A histidine on one of the target's helices sat in the midst of the binding site, with hydrophobic side chains beside it and a loop running into a short strand nearby. The target was a DUF2170 domain-containing protein from Rhodanobacteraceae, possibly just one domain of it, and the binder was a nanobody. Every structure and outcome described here came from prediction, and none was measured.

Target sequence: MTNRKAPSAGAARQKAFRERMSGLGMTIPRIYMTEDEQAMVREFLRHARGEHTEQLLAGMDFASVHEKWSAPRLCEALAAHAGTHGELREVRLEGLPPAIGLSLARYGKLPARLTVGDEEIFATTVLCTKGAVKSAARFNEACLRLGPTLPLSNVGLVGDDYILFGQLSAHAPLANIVEELDVLGRNAVRAHEELAALIR

Starting nanobody: EVQLVESGGGLVQPGGSLTLSCAASGSSSKPLYMAWYRQAPGKKRELVAGIYLLGSTSYADSVKGRFTISRDNAKNSVYLQMNSLRAEDTAVYYCAVDYLDEPGVEHWGQGTLVTVSS

Predicted starting complex, target first:
Amino acid sequence: MTNRKAPSAGAARQKAFRERMSGLGMTIPRIYMTEDEQAMVREFLRHARGEHTEQLLAGMDFASVHEKWSAPRLCEALAAHAGTHGELREVRLEGLPPAIGLSLARYGKLPARLTVGDEEIFATTVLCTKGAVKSAARFNEACLRLGPTLPLSNVGLVGDDYILFGQLSAHAPLANIVEELDVLGRNAVRAHEELAALIR
Amino acid sequence: EVQLVESGGGLVQPGGSLTLSCAASGSSSKPLYMAWYRQAPGKKRELVAGIYLLGSTSYADSVKGRFTISRDNAKNSVYLQMNSLRAEDTAVYYCAVDYLDEPGVEHWGQGTLVTVSS
């Protein structure tokens, strides 16, 4: 008889859990996490095979996590998040086709806008208009040099508006979208500081 | 310590104009967002207009086309040009500022009264 090592009971349970999560369309991407987020993940893993795990999963709407976001569904999720957390304010649908408007409370109440496409979510904030800059050539070069230094964001020009933007999968978990909005806000503050000398 | 010095309030007839001014001082940082809020008796304080360091602006719907916000970044000052004033514009107007080094932390002026009345 070959002494093939059988999987431990813990390994078999983790495999079954991963297969169940994959069947629901969930992935756990590598991301930076707060201590509170890490504690939540550890608690989830600790209870993966118990009755507590069933209560945790029953409280989550896994069907909604597997679906591509729509603007209305994402707006509801962000508004619910804002009801329990203070970093996002004034979450609402706006425009046709609908987009999500909100305020980044931690970053000077910067207005941000999310649009939900077929594959991606764009998170944007307007920095200024072309009419506000002293020299378009100098400003554009500064934006190009600034862009590679901004984590998860870049500067673009849409019509007459210089925007700061970030992009996510339209299937991204809500937590990743909230994190992207925080990053966008920090980068917008930095962009204001770096580009101010180039404004009329 | 941050100080906001507001000026320009007063009594004006309907259809008239006023310019409010606010100068920010007392910080080594630069104002990121400067804004005017107003509070009428018995009402919540509401945003009237705001302007960011790079010049993007926002306005309450009730003042669009009548009010213009501007700023002078060299003087750390914000201005509100109020035209075609109406009785419902009567309020105490407050200057507010958020600084680059403390975004999200608002500093407020003491307010200046604007009365629109015959």
């Amino acid at each position: 008889m070959t002494n093939r090592k059988a999987p431990s009971a813990g390994a078999a349970r983790q495999k079954a859990f991963r297969e169940r999560m994959s069947g629901l369309g969930m992935t756990i991407p590598r991301i930076y996490m707060t201590e509170d987020e890490q504690a939540m993940v550890r608690e989830f893993l600790r209870h993966a095979r118990g009755e507590h795990t069933e209560q945790l999963l029953a409280g989550m709407d896994f069907a909604s996590v597997h679906e591509k976001w729509s603007a209305p569904r994402l707006c509801e999720a962000l508004a619910a998040h804002a009801g329990t957390h203070g970093e996002l304010r004034e979450v609402r649908l706006e425009g046709l086709p609908p987009a999500i408007g909100l305020s980044l409370a931690r970053y000077g109440k910067l207005p941000a806008r999310l649009t939900v496409g077929d594959e991606e979510i764009f998170a944007t904030t307007v920095l200024c208009t072309k009419g506000a800059v002293k020299s378009a050539a100098r400003f554009n070069e500064a934006c190009l040099r600034l862009g590679p230094t901004l984590p998860l964001s870049n500067v673009g020009l849409v019509g007459d508006d210089y925007i700061l933007f970030g992009q996510l999968s339209a299937h991204a978990p809500l937590a990743n979208i909230v994190e992207e909005l925080d990053v966008l806000g920090r980068n917008a503050v930095r962009a204001h500081e770096e580009l101010a000398a180039l404004i009329r | 310590e941050v100080q906001l010095v507001e000026s320009g309030g007063g009594l004006v007839q309907p259809g008239g104009s006023l310019t409010l001014s606010c100068a920010a001082s007392g910080s080594s940082s630069k104002p990121l967002y400067m804004a005017w809020y107003r509070q009428a008796p018995g009402k919540k304080r509401e945003l009237v207009a705001g302007i960011y360091l790079l010049g993007s602006t926002s306005y309450a719907d009730s003042v669009k086309g009548r009010f213009t916000i501007s700023r002078d970044n060299a003087k750390n000052s914000v201005y509100l040009q109020m035209n075609s004033l109406r009785a419902e514009d009567t309020a105490v107007y407050y200057c507010a500022v958020d600084y680059l080094d403390e975004p999200g932390v608002e500093h407020w002026g003491q307010g200046t009264l604007v009365t629109v009345s015959s």

Residues were numbered sequentially along each chain, not by an antibody scheme, which made the histidine H192. In the starting model, the binder's L32 in CDR1 and L53 and L54 in CDR2 gathered around it. Binder Y52 lay along target G108 to P111, while binder Y37 and E106 made polar contacts with target K109. From CDR3, L100 rested against target E193, and P103 against target Y107 and V189. Each variant was built from and compared with the baseline, meaning the best design up to that point.

## Variant 1: L54S

With the CDR2 swap L54S, the design ranked far worse than the start. The leucine had nestled among target L127, H192, L195 and I199, whereas the serine variant could not be placed on the target with confidence. A small polar side chain was probably a poor match for this largely hydrophobic patch.

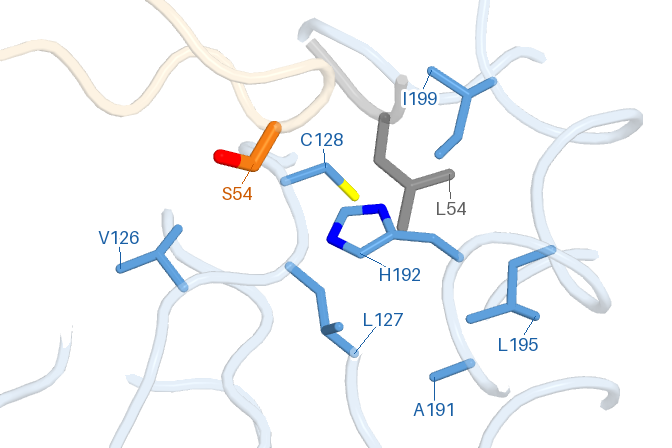
L54S near target L127, H192, L195 and I199, with the old side chain in gray, the new one in orange and the target's residues in blue. These views use one predicted model apiece and draw its polar contacts as dashes; the text counts only contacts that most of the models share.

## Variant 2: Y52V

Y52V, also in CDR2, scored about level with the baseline and was not kept. The tyrosine had hydrogen-bonded to the backbone of target G108, K109 and L110 and lain against L110 and P111. Valine gave up those bonds and touched target L110 and H192. New contacts elsewhere may have compensated: binder Y33 met target K109, and binder S56 formed a backbone-to-backbone hydrogen bond with target L127.

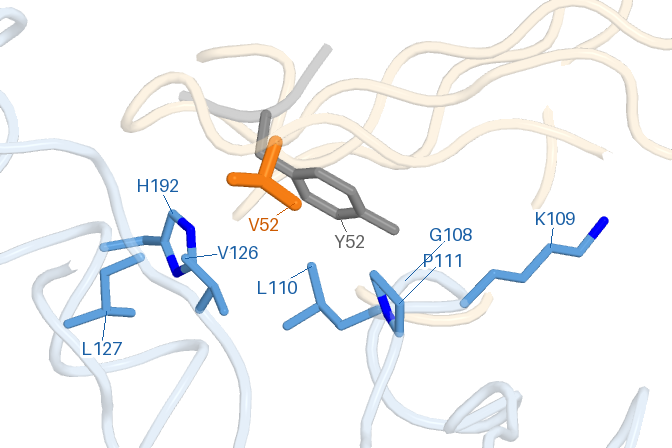
Y52V beside target G108 to P111, L127 and H192.

## Variant 3: S56Y

The modelled interface improved with S56Y in CDR2, and this variant became the baseline. Serine had only grazed target V126 and L127, while tyrosine settled against V126. The gain plausibly came from covering a hydrophobic strand residue that serine had little means to cover.

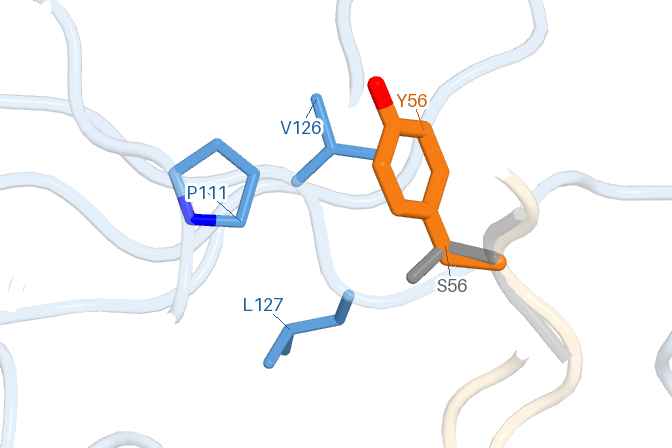
S56Y with target P111, V126 and L127.

## Variant 4: Y52T

Y52T ranked worse than the new baseline. Threonine still touched target L110 but lost P111 and the tyrosine's hydrogen bonds, and the framework residue Y37 lost its bond to target K109. Added contacts from binder Y33 to target G108 and K109, and from binder Y56 to target P111, did not make up the difference. Threonine's hydroxyl presumably sat too close to its own backbone to stand in for tyrosine's.

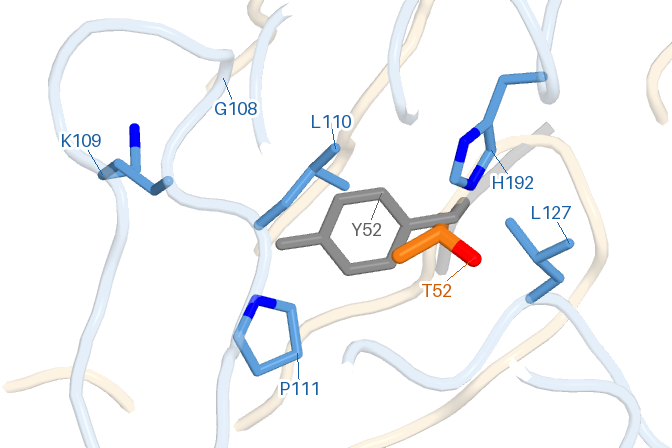
Y52T alongside target G108, K109, L110 and P111.

## Variant 5: G104P

The CDR3 swap G104P scored far below the baseline. Glycine had brushed target A105, R106 and G108. Proline pressed against target R106, and binder Y56 picked up target P111, but the binder's P103 came away from target Y107 and V189. Proline restricts the backbone and lacks an amide hydrogen, so it may have forced CDR3 into a less suitable shape.

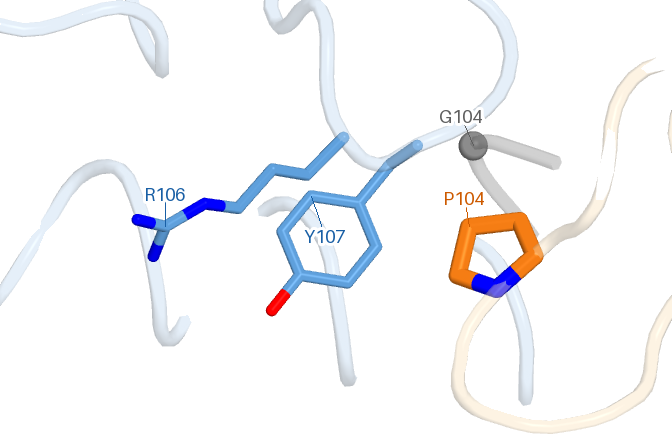
G104P near target R106 and Y107, with the old binder laid onto the new pose.

## Variant 6: L54H, Y56F and P103I

When L54H, Y56F and P103I were combined, the modelled interface deteriorated sharply. In the baseline, L54 had filled the patch beside target H192, now including A196, while Y56 covered target V126 and P103 met target Y107 and V189. No reliable arrangement of the complex emerged for the variant. A polar histidine at binder position 54 was a reasonable suspect after L54S, but the effects of the three swaps could not be separated.

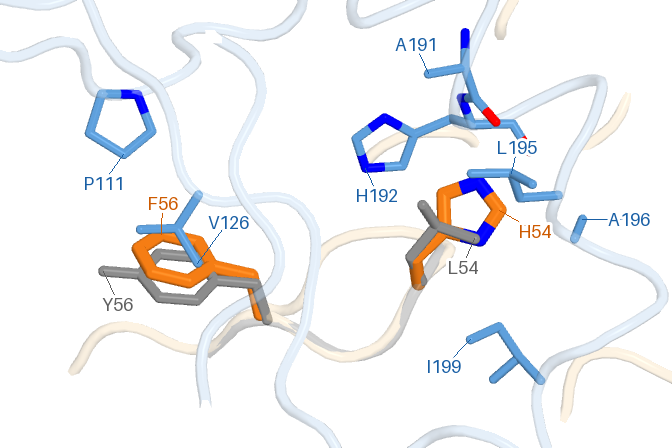
L54H and Y56F near target V126, H192, L195 and I199, with the variant laid onto the earlier design's pose.

## Variant 7: Y33L, D98A and Y99L

Y33L in CDR1, together with D98A and Y99L in CDR3, ranked better, and all three were carried forward. L33 leaned on target G108, which the tyrosine had only skimmed, while A98 drew back from the contact that aspartate had made there. Neither residue at binder position 99 touched the target consistently.

Elsewhere, binder Y52 added packing against target G108 and binder G104 formed a backbone-to-backbone hydrogen bond with target R106, although P103 lost target V189. The swaps may have jointly helped the binder settle against the target loop, but none could be credited alone.

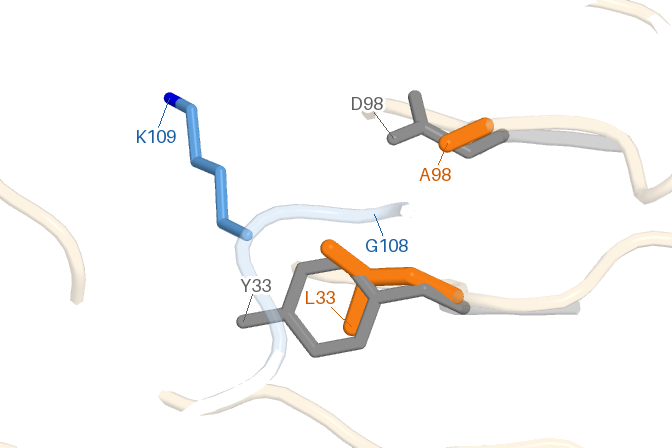
Y33L and D98A next to target G108 and K109.

## Variant 8: L54V

L54V scored far below the updated baseline. Valine touched the same target residues as leucine, namely L127, H192, L195, A196 and I199, so the contacts did not explain the drop. One possibility was that the shorter side chain, branched close to the backbone, reached the patch without filling it as well.

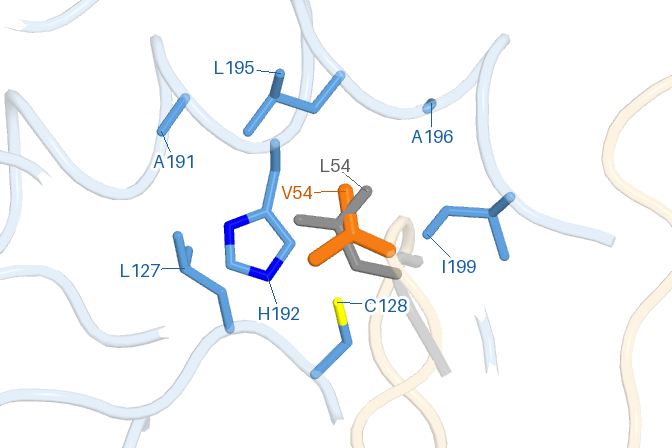
L54V among target L127, H192, L195, A196 and I199.

## Variant 9: Y52L

With Y52L, the modelled interface deteriorated. Leucine lay against target L110 and H192, but its side chain could not hydrogen-bond to the target backbone. CDR3 contacts shifted too: P103 gained a backbone hydrogen bond with target G108 and contact with target V189, which binder L100 lost. Hydrophobic bulk alone apparently did not replace tyrosine's ring and hydroxyl.

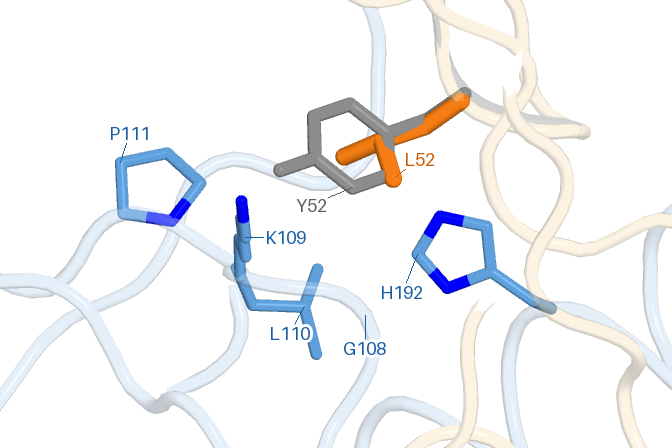
Y52L with target G108 to P111 and H192.

## Variant 10: L100F

The variant carrying L100F in CDR3 ranked far worse. Leucine had rested on target V189 and E193, and phenylalanine kept both while also reaching H192. Binder P103, however, lost its contact with target Y107. The larger ring may have gained its extra contact at the cost of unseating another part of CDR3.

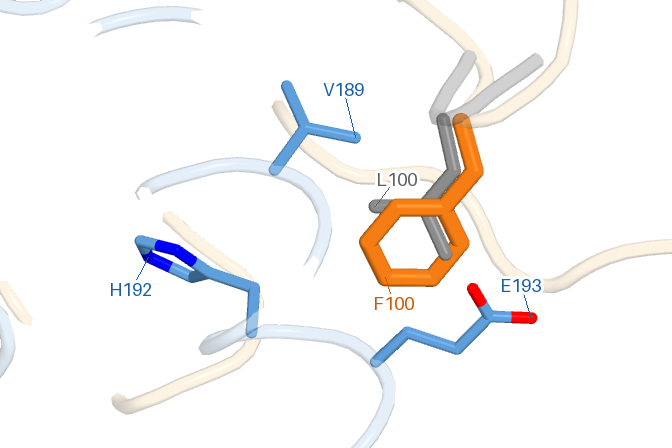
L100F against target V189, H192 and E193.

## Variant 11: L54T, P103L and E106R

Together, L54T, P103L and E106R scored far below the baseline. The prediction gave no trustworthy placement for this binder. The swaps had removed the leucine from the hydrophobic patch, the proline from target Y107 and the glutamate from its salt bridge with target K109. Arginine would be expected to repel that lysine, but the change at binder position 54 might have been enough by itself.

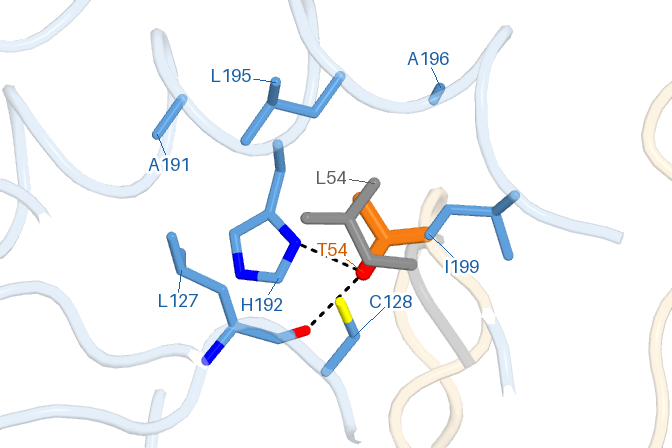
L54T amid target L127, H192, L195, A196 and I199.

## Variant 12: P103E

P103E left the ranking essentially unchanged, and the baseline kept its proline. Glutamate lay against target Y107, as proline had. That two such different residues did about equally well suggested that this CDR3 position did not depend on the proline ring.

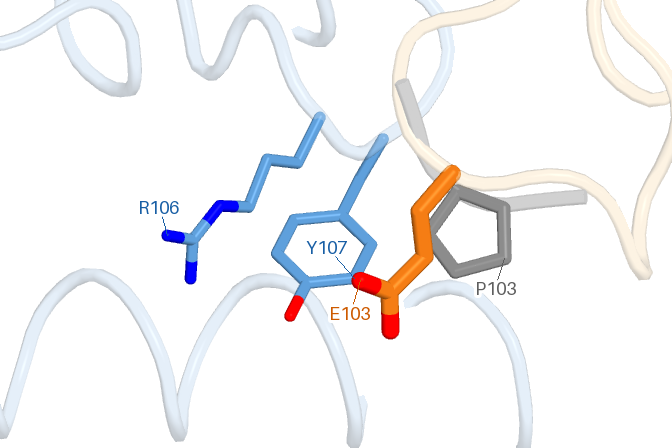
P103E beside target R106 and Y107.

## Variant 13: L53V

The CDR2 swap L53V ranked worse. Leucine had spanned target H192 and A196, about one helical turn apart, while valine held only H192. Being a carbon shorter, it probably lacked the reach to cover both.

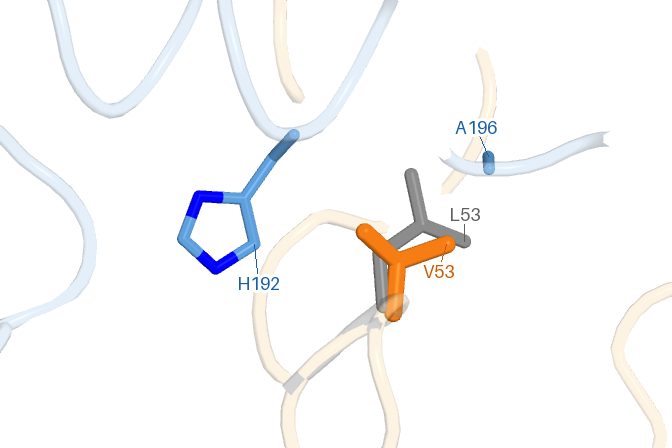
L53V with target H192 and A196.

## Variant 14: L54W

L54W made the modelled interface deteriorate severely. Where leucine had fitted between target L127 and the helix bearing H192, tryptophan yielded no dependable model of the complex. Its double ring was probably too large for the space. Taken with serine and valine, this pointed to a pocket that selected for shape as well as hydrophobicity.

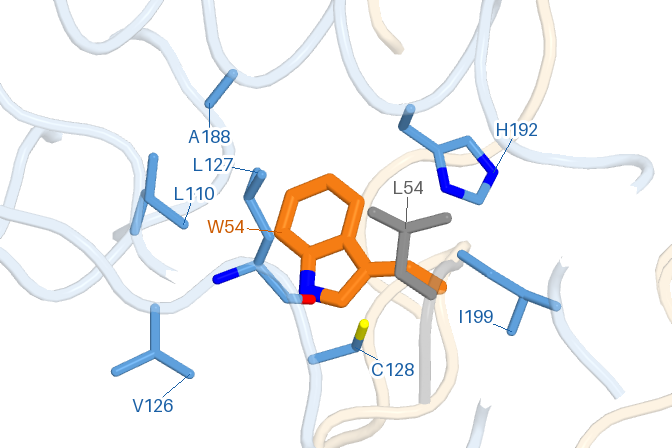
L54W near target L110, L127, H192 and I199.

## Variant 15: Y52V

Made again on the current baseline, Y52V scored below it. Valine once more touched target L110 and H192 and forfeited the hydrogen bonds to the target backbone. Binder L32 gained target L110, and the CDR3 contacts shifted as they had with Y52L.

The same swap had been neutral in variant 2, where binder Y33 and S56 made new contacts. Both had since been replaced, which may have removed the compensation. The cost of a swap thus depended on the sequence around it.

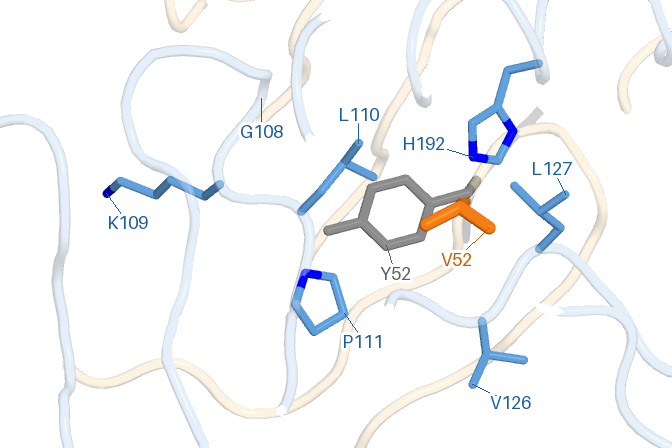
Y52V alongside target G108 to P111, V126, L127 and H192.

## Variant 16: Y56V

Y56V scored above the baseline and was carried forward. Valine covered target V126 as tyrosine had, so that contact did not require an aromatic ring. Binder P103 gained a backbone hydrogen bond with target G108 and regained target V189, while binder L33 and L100 eased off target G108 and V189, respectively. A compact hydrophobic residue, well suited to a strand, may have let the whole binder sit more favorably.

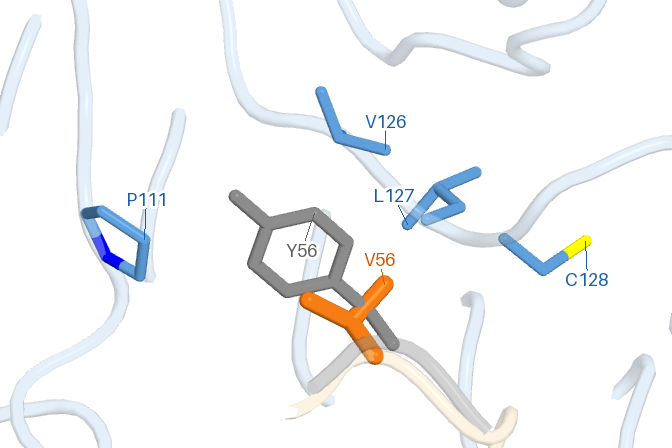
Y56V with target P111, V126, L127 and C128.

## Variant 17: L32Q, L33Q and Y52F

The combination of L32Q, L33Q and Y52F ranked far worse, and the binder adopted a different pose. Binder position 32 left target H192 for R113. Q33, replacing a leucine that had lightly touched target G108, lay against target G95, L96 and P97 and hydrogen-bonded to R113 and the P97 backbone. F52 met target P97 and T115 instead of G108 to P111.

A more polar CDR1 and the missing tyrosine hydroxyl could each have undermined the original pose, and this variant did not distinguish between them.

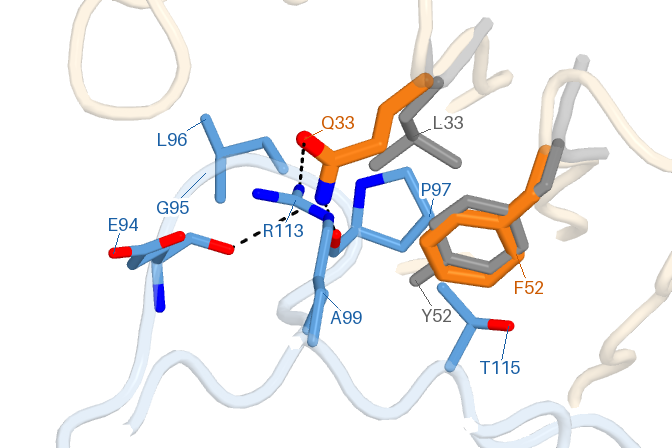
Y52F and L33Q near target G95, L96, P97, R113 and T115, with the old binder laid onto the new pose.

## Variant 18: L53G

After L53G, the design scored far below the baseline. The side chain that had covered target H192 and A196 was gone, and the binder's position became uncertain. The decline from leucine to valine to glycine fitted a need for hydrophobic reach, although glycine may also have loosened CDR2.

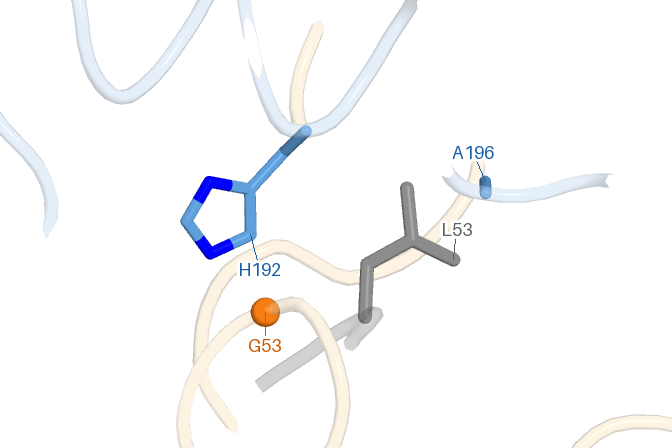
L53G beside target H192 and A196.

## The overall best design

Variant 16 was the best design and ranked far better than the start, with a confidently predicted interface. It differed from the starting nanobody by Y33L, S56V (by way of tyrosine), D98A and Y99L.

Final nanobody: EVQLVESGGGLVQPGGSLTLSCAASGSSSKPLLMAWYRQAPGKKRELVAGIYLLGVTSYADSVKGRFTISRDNAKNSVYLQMNSLRAEDTAVYYCAVALLDEPGVEHWGQGTLVTVSS

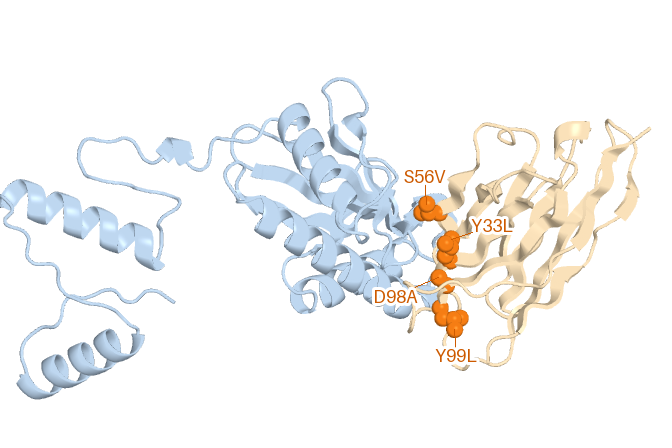
The whole final complex, with the target in pale blue, the binder in pale orange and the side chains that differ from the start as orange spheres.

## What this target wanted from a binder

Above all, the predictions favored a CDR2 shaped to the surface around target H192. That meant leucine at binder position 54, in the pocket lined by target L127, L195, A196 and I199, and leucine at 53 to span target H192 and A196. Nothing tried at binder position 52 surpassed tyrosine, which combined packing with hydrogen bonds to the backbone of target G108 to L110. At binder position 56, a compact valine over target V126 did best.

Around that core, the preferred models kept binder L32 against target H192 and paired binder Y37 and E106 with target K109. They favored L33, A98 and L99 as a set, along with a CDR3 that had leucine at 100 and glycine at 104 and hydrogen-bonded through its backbone to target R106 and G108. Binder position 103 accepted proline or glutamate.

The predictions argued against smaller, polar or much bulkier residues at binder position 54, shorter ones at 53, aliphatic or small polar replacements at 52, phenylalanine at 100 and proline at 104. They rewarded side chains that fitted their own patch while leaving the neighboring loops well seated.